The target is a cupin domain-containing protein from Parapedobacter, and the binder is a 71-residue minibinder.

Target sequence: MELFISDKQLTWEEIGGGVSRKVMSYSGDLMVVKVRFRRGSIGADHQHPHTQISYVESGVFHYTIGGKTMTMEAGDTCLIPPDTVHGCRCIAEGVLIDAFTPARQDFIATQTPLSGSQ
Starting binder sequence: SEIEAVIAQLPKAPAALLRSILAEAEEQGGYEVELDPEAEEYEAKIERKYPRQMRRFRRLVRRERRRLRRQ

This is the structural model for those sequences.
Amino acid sequence: MELFISDKQLTWEEIGGGVSRKVMSYSGDLMVVKVRFRRGSIGADHQHPHTQISYVESGVFHYTIGGKTMTMEAGDTCLIPPDTVHGCRCIAEGVLIDAFTPARQDFIATQTPLSGSQ
Amino acid sequence: SEIEAVIAQLPKAPAALLRSILAEAEEQGGYEVELDPEAEEYEAKIERKYPRQMRRFRRLVRRERRRLRRQ
């Protein structure tokens, strides 16, 4: 378990459609992920059993949760309860910081860690 | 810069839009032609609300794009 993650030691994983991702710190019960969006890109509607908080680090997003849409800008947060359909549209390029409980194990299986051997 | 001065006249969200547009203009090629309709609609909304700032911003961005192409 890595206690310290250096953002500059990680590379963005391109996941398609102008969206990229970095898995930051995590344990079994908590995970933080950065998601970078180009303007006009879409975080497709989906759902999962994890509780999620999304924090807007930068940019502007139209975020839809359970059919309710809000404009989110830097500094804003939203809560996504378990098994709730959600997605977003990037209105001005930026980064979302997503926190999950429990951790998204599917993200770990698809990413190769870059740092921790220094 | 003159572009930053225009952006500074706007609230946080419209300013973020203008910074996003500026970043796109400074990139050489590779930009997708088709933009999500919601992003286009938001830009149109900002243009209606801040028409003088948007006109000046667009003039300055065009000037900056011409400068970058000559390099």

Everything said here about structure or binding, outcomes included, is a computed prediction and not a laboratory measurement.

The first round tests I21D in the binder's second helix. Ile21 packs against the target's Arg39, so the replacement trades a greasy side chain for an acidic one beside a positive charge. The predicted grip of the I21D variant on the target loosens, and by a wide margin. The model no longer places the binder reliably, so there are no new contacts to read. The likely reason is that burying a charged group costs more here than its attraction to Arg39 returns. The starting design remains the current lead.

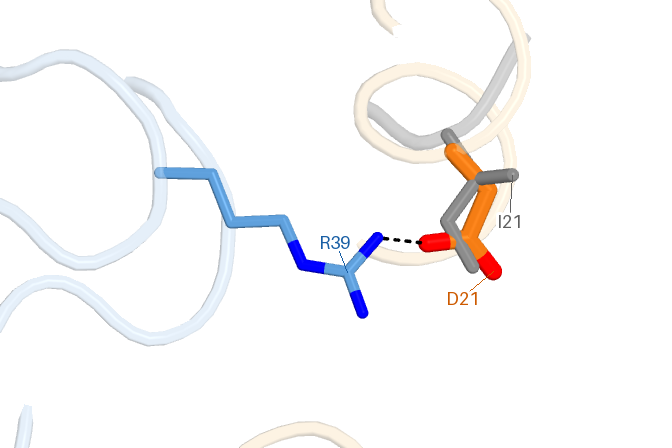
Close-up of I21D beside the target's Arg39, with the old side chain in gray, the new one in orange and the target in blue. Dashes in these pictures mark polar contacts in a single prediction; a bond that most other predictions lack is treated as absent in the text.

Next comes A16M, also in helix 2. Ala16 makes only slight contact with the target's Val60 and Ala92, and methionine offers a much longer nonpolar side chain at the same spot. Predicted binding verdict for A16M in the binder: much worsened. Again no dependable placement emerges. Since methionine keeps the nonpolar character, size is the likelier problem. The lead is unchanged.

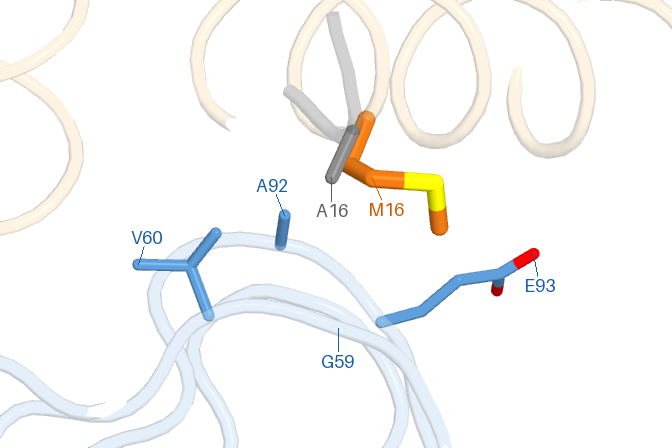
Close-up of A16M with the target's Gly59, Val60, Ala92 and Glu93.

Y42F removes a single hydroxyl from helix 3. Tyr42 packs on the target's Ile91, and phenylalanine keeps the aromatic ring that could do the same. Introducing Y42F into the binder is predicted to decrease its affinity for the target, and the binder's position becomes uncertain. The hydroxyl probably matters, although the lead's modelled contacts show no hydrogen bond from it at this stage. Tyr42 stays.

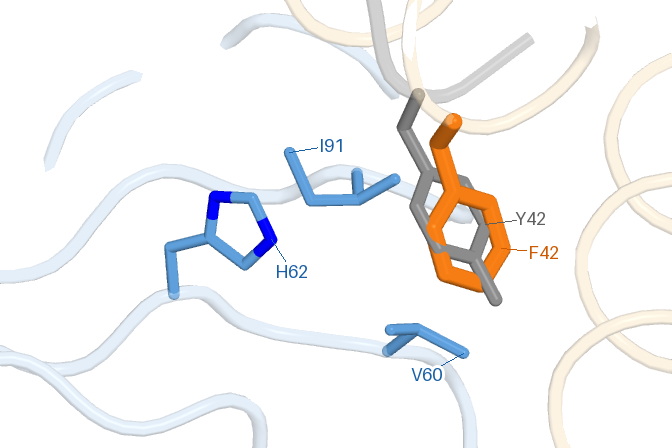
Close-up of Y42F with the target's Val60, His62 and Ile91.

Position 16 returns with A16L. The alanine and its light touch on Val60 and Ala92 are as before; leucine is bulkier, but shaped differently from methionine. It is A16L that is being evaluated, and the resulting binder is predicted to be a much looser binder of the target than the current lead. No trustworthy arrangement is found for it. As with methionine, the simplest inference is that a larger side chain does not fit well here. The lead still carries Ala16.

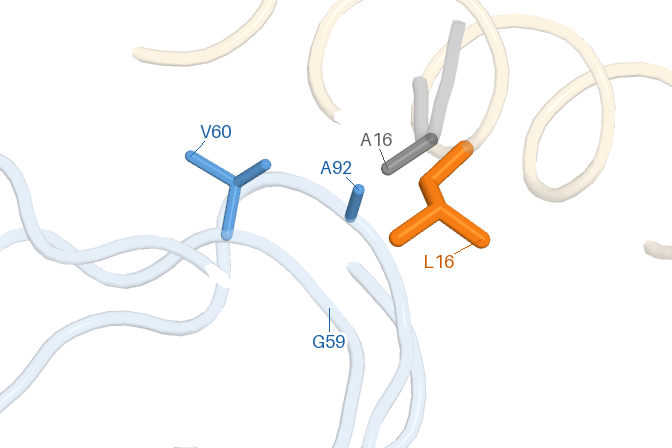
Close-up of A16L with the target's Gly59, Val60 and Ala92.

The following round makes two replacements together, L17W + A39Y. Leu17, in helix 2, packs on the target's Arg39, while Ala39, in helix 3, packs on Ile91. Both positions gain a large aromatic ring. The predicted grip of the L17W + A39Y variant loosens greatly, with no confident view of how it would sit. Added bulk may be to blame, but the pair cannot say which ring does the harm. Neither replacement is kept.

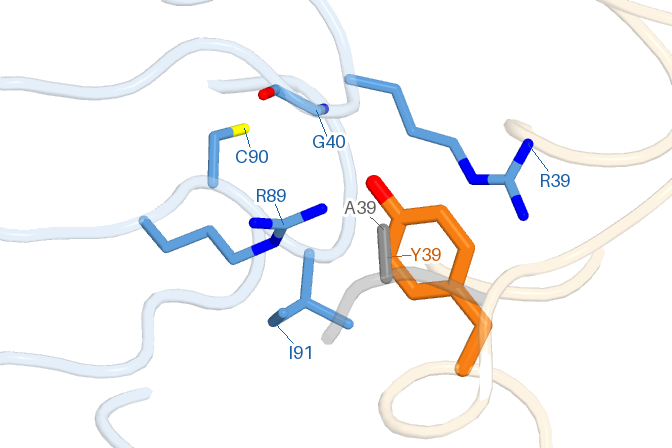
Close-up of A39Y with the target's Arg39, Gly40, Arg89, Cys90 and Ile91.

A39Q then tests position 39 alone. The small Ala39 rests on the target's Ile91, and glutamine is both longer and polar. Predicted binding verdict for A39Q: worsened. The model loses a reliable placement here too. A longer, polar side chain is probably a poor match for a spot where a small nonpolar one meets isoleucine. Ala39 stays in the lead.

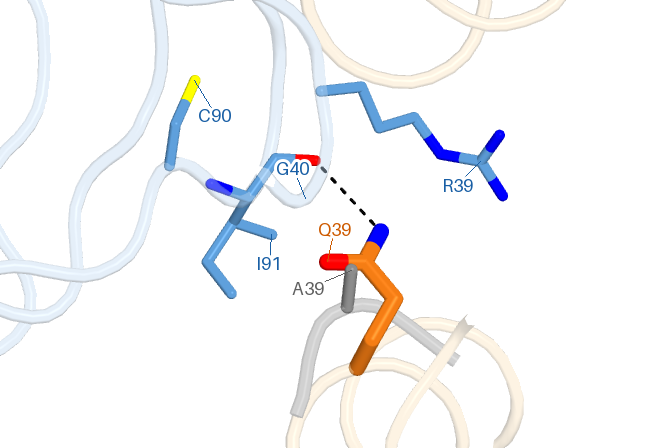
Close-up of A39Q with the target's Arg39, Gly40, Cys90 and Ile91.

D36P changes the loop before helix 3. Asp36 packs on the target's Gly40 and Arg89 and forms a salt bridge with Arg89; proline has no charge with which to keep that bridge. Introducing D36P is predicted to leave the binder's affinity for the target about unchanged. Pro36 still packs on Gly40 and Arg89, while the neighboring Glu38 exchanges its hydrogen bond to His62 for packing against it. The retained packing may make up for the lost charge pair. With no gain, the lead keeps Asp36.

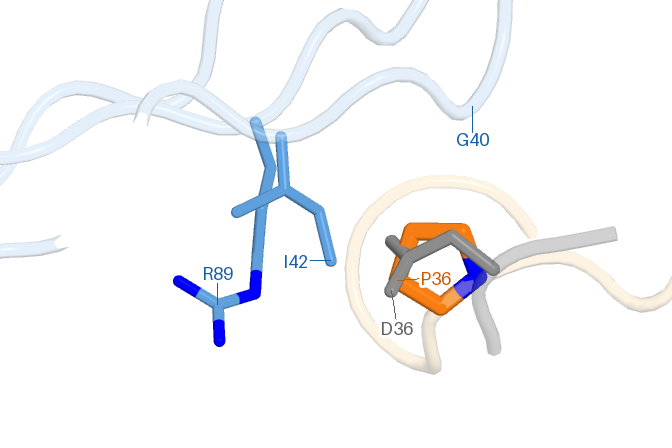
Close-up of D36P with the target's Gly40, Ile42 and Arg89.

A13G is a subtraction in helix 2. Ala13 packs on the target's Glu73 and hydrogen-bonds to it through its own backbone. Glycine removes the methyl group and usually makes a helix more flexible. It is A13G that is being evaluated, and the resulting binder is predicted to be a tighter binder of the target than the current lead. Gly13 itself touches Val60 and Glu73 only lightly. Elsewhere, Ala16 now packs on Gly59, Leu17 moves from Arg39 to Ala92, Glu34 gains a backbone hydrogen bond to Arg39, and Ile21 and Glu24 lose their packing on Arg39. This mixture of gains and losses does not clearly explain the improvement. A13G is carried forward.

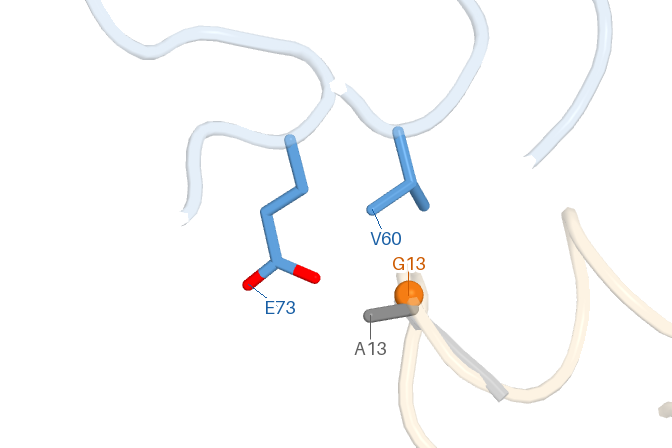
Close-up of A13G with the target's Val60 and Glu73.

On that new lead, S20T adds one methyl group in helix 2. In the starting design, Ser20 packs on the target's Ala92 and Glu93 and its side chain hydrogen-bonds to the backbone of Glu93. Threonine keeps a hydroxyl. The predicted grip of the S20T variant tightens. Thr20 packs on Arg39 and Glu93 and retains the hydrogen bond; Glu38 gains packing on Ile91, while Lys12 loses its hydrogen bond to the backbone of Ala74. A plausible reason is that threonine adds nonpolar surface without giving up the polar contact. S20T joins A13G in the lead.

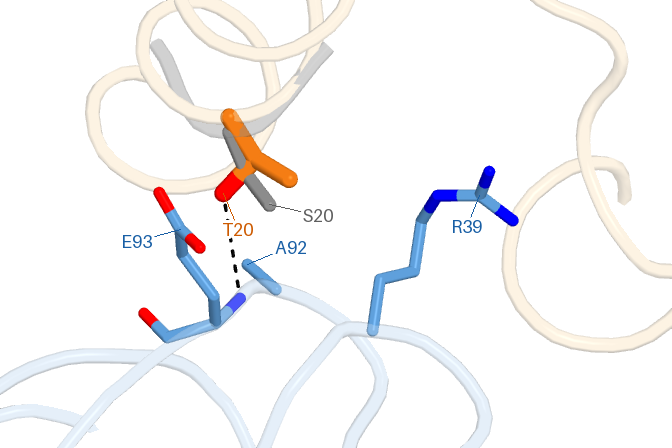
Close-up of S20T with the target's Arg39, Ala92 and Glu93.

L35Q returns to the loop. Leu35 packs on the target's Arg39, and glutamine could add a hydrogen bond to that same residue. Predicted binding verdict for L35Q: worsened. Gln35 does form the hydrogen bond and still packs on Arg39, but Glu34 loses its backbone hydrogen bond there, and Asp36 shifts its salt bridge from Arg39 to Arg89. The new polar contact probably does not repay the loss of leucine's nonpolar surface. Leu35 stays.

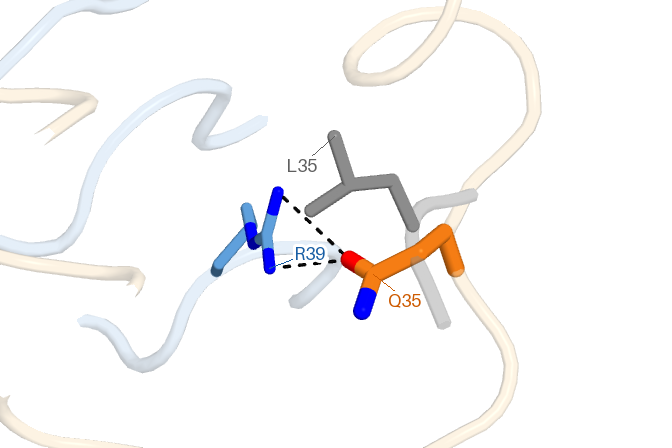
Close-up of L35Q with the target's Arg39.

Q53L lies in helix 4, where Gln53 has no steady contact with the target. The replacement swaps a polar side chain for a greasy one away from the interface. Introducing Q53L is predicted to leave the affinity about where it was. Leu53 makes no steady target contact either, which fits the flat result. The lead does not change.

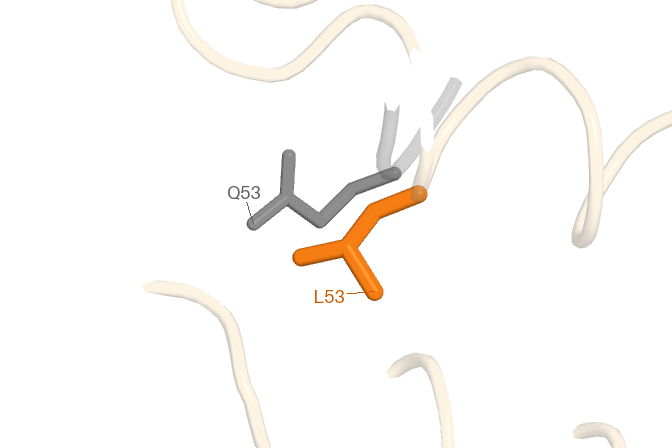
Close-up of Q53L, with no target residue close enough to be drawn.

I7A + Y31G trims two side chains at once, one in helix 1 and one in a loop. Neither Ile7 nor Tyr31 holds a steady contact with the target. It is I7A + Y31G that is being evaluated, and the resulting binder is predicted to be tighter than the current lead. Ala7 and Gly31 do not reach the target steadily either, so the contacts leave the gain unexplained, and the pair does not show which replacement matters. Both are carried forward.

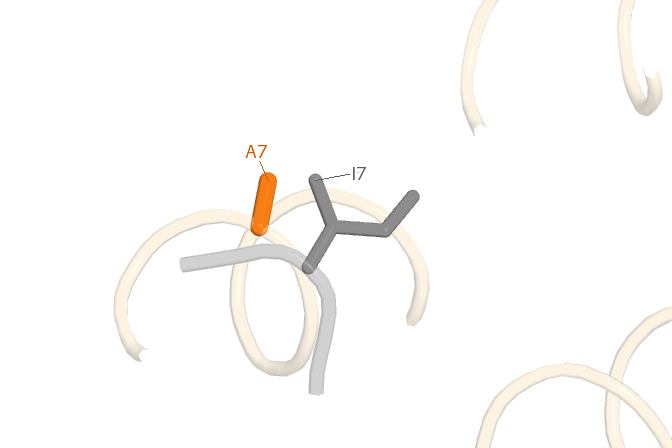
Close-up of I7A, with no target residue close enough to be drawn.

E34R + E38R reverses two charges. Glu34 gives Arg39 a hydrogen bond from its backbone, while Glu38 packs on His62, Arg89 and Ile91 and forms a salt bridge with Arg89. The predicted grip of the E34R + E38R variant loosens severely, and its placement can no longer be trusted. Adding positive charge beside a target surface that already presents Arg38, Arg39 and Arg89 likely brings repulsion, though the two positions are not separated. Both glutamates stay.

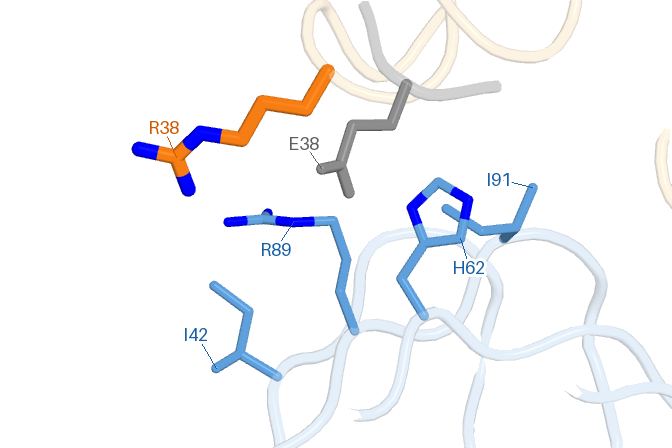
Close-up of E38R with the target's Ile42, His62, Arg89 and Ile91.

L17W + D36H puts tryptophan at position 17 again, with a new partner. Leu17 now packs on the target's Ala92, and Asp36 forms a salt bridge with Arg39. Predicted binding verdict for L17W + D36H: much worsened, again without a reliable placement. Losing an acidic partner for Arg39 and enlarging position 17 could each contribute; this pair cannot divide the blame. The lead retains Leu17 and Asp36.

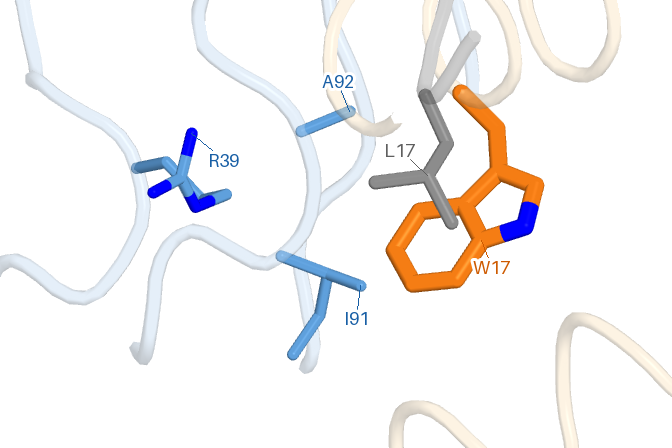
Close-up of L17W with the target's Arg39, Ile91 and Ala92.

F57W exchanges one aromatic side chain for a larger one in helix 4. Phe57 has no steady contact with the target. Introducing F57W is predicted to leave the binder's affinity about the same. Trp57 remains out of steady reach as well, consistent with its small effect. Phe57 stays.

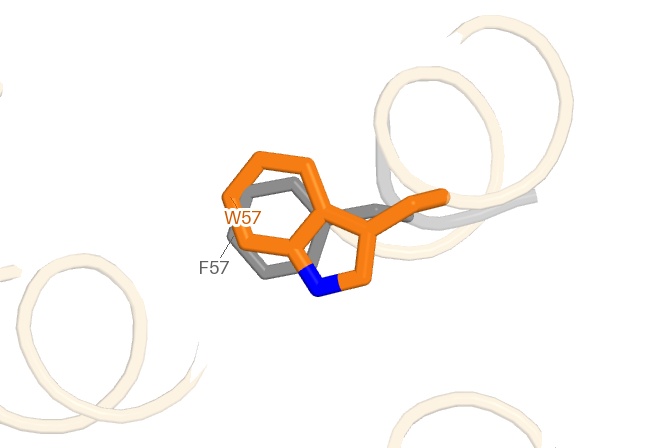
Close-up of F57W, with no target residue close enough to be drawn.

A39H brings histidine to position 39, where Ala39 now only grazes the target's Arg39 and Ile91. It is A39H that is being evaluated, and the resulting binder is predicted to be a much looser binder than the current lead. Yet His39 packs on Arg39, Arg89 and Ile91, and its side chain hydrogen-bonds to the backbone of Cys90. Meanwhile Glu34 loses its backbone hydrogen bond to Arg39, Asp36 its salt bridge with Arg39, and Glu38 its packing on Ile91. The larger side chain may disturb these neighbors more than its own contacts help. Ala39 stays.

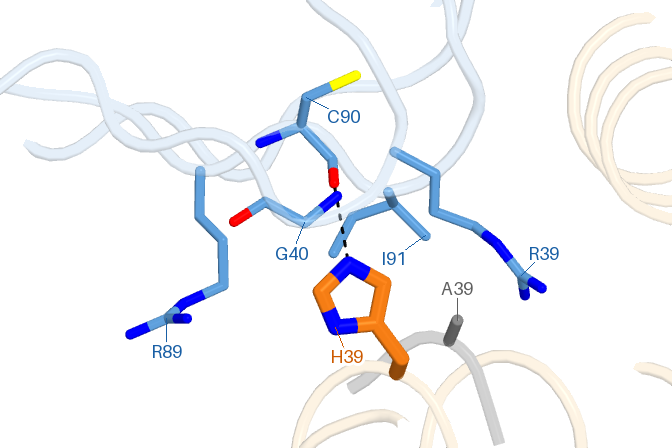
Close-up of A39H with the target's Arg39, Gly40, Arg89, Cys90 and Ile91.

The best design overall carries A13G, S20T, I7A and Y31G, and is predicted to bind far more tightly than the starting binder.

Final binder sequence: SEIEAVAAQLPKGPAALLRTILAEAEEQGGGEVELDPEAEEYEAKIERKYPRQMRRFRRLVRRERRRLRRQ

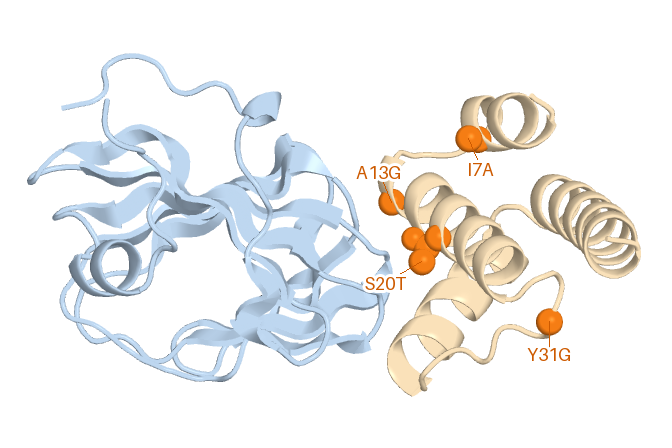
The whole final complex, with the target in pale blue, the binder in pale orange and the side chains that differ from the start as orange spheres.

For this target, the predictions favor acidic binder side chains facing an arginine-rich surface: in the final model Glu24 and Asp36 pair with Arg39, Glu27 with Arg38, and Glu38 with Arg89. They disfavor arginine at positions 34 and 38 together. Asp36 looks less essential, since proline there was roughly neutral in the starting design. Nonpolar side chains are favored at 21 and 35, where aspartate and glutamine respectively did worse, even though both had something to offer Arg39. Positions 16 and 39 favor alanine: every larger side chain tried there came out behind, although tyrosine at 39 was tested only alongside L17W. Leucine is the safer choice at 17, with the caution that tryptophan was never tested alone. Tyrosine suits position 42, where it packs on Val60 and Ile91 and hydrogen-bonds to Glu73 in the final model, and threonine suits 20, combining nonpolar contact with a hydrogen bond to the backbone of Glu93. Glycine is favored at 13, for reasons the contacts leave open, as they do for the paired I7A + Y31G. What to avoid, then, is extra bulk at the small positions, added positive charge near the arginines, and a polar contact bought by giving up a nonpolar side chain that already fits.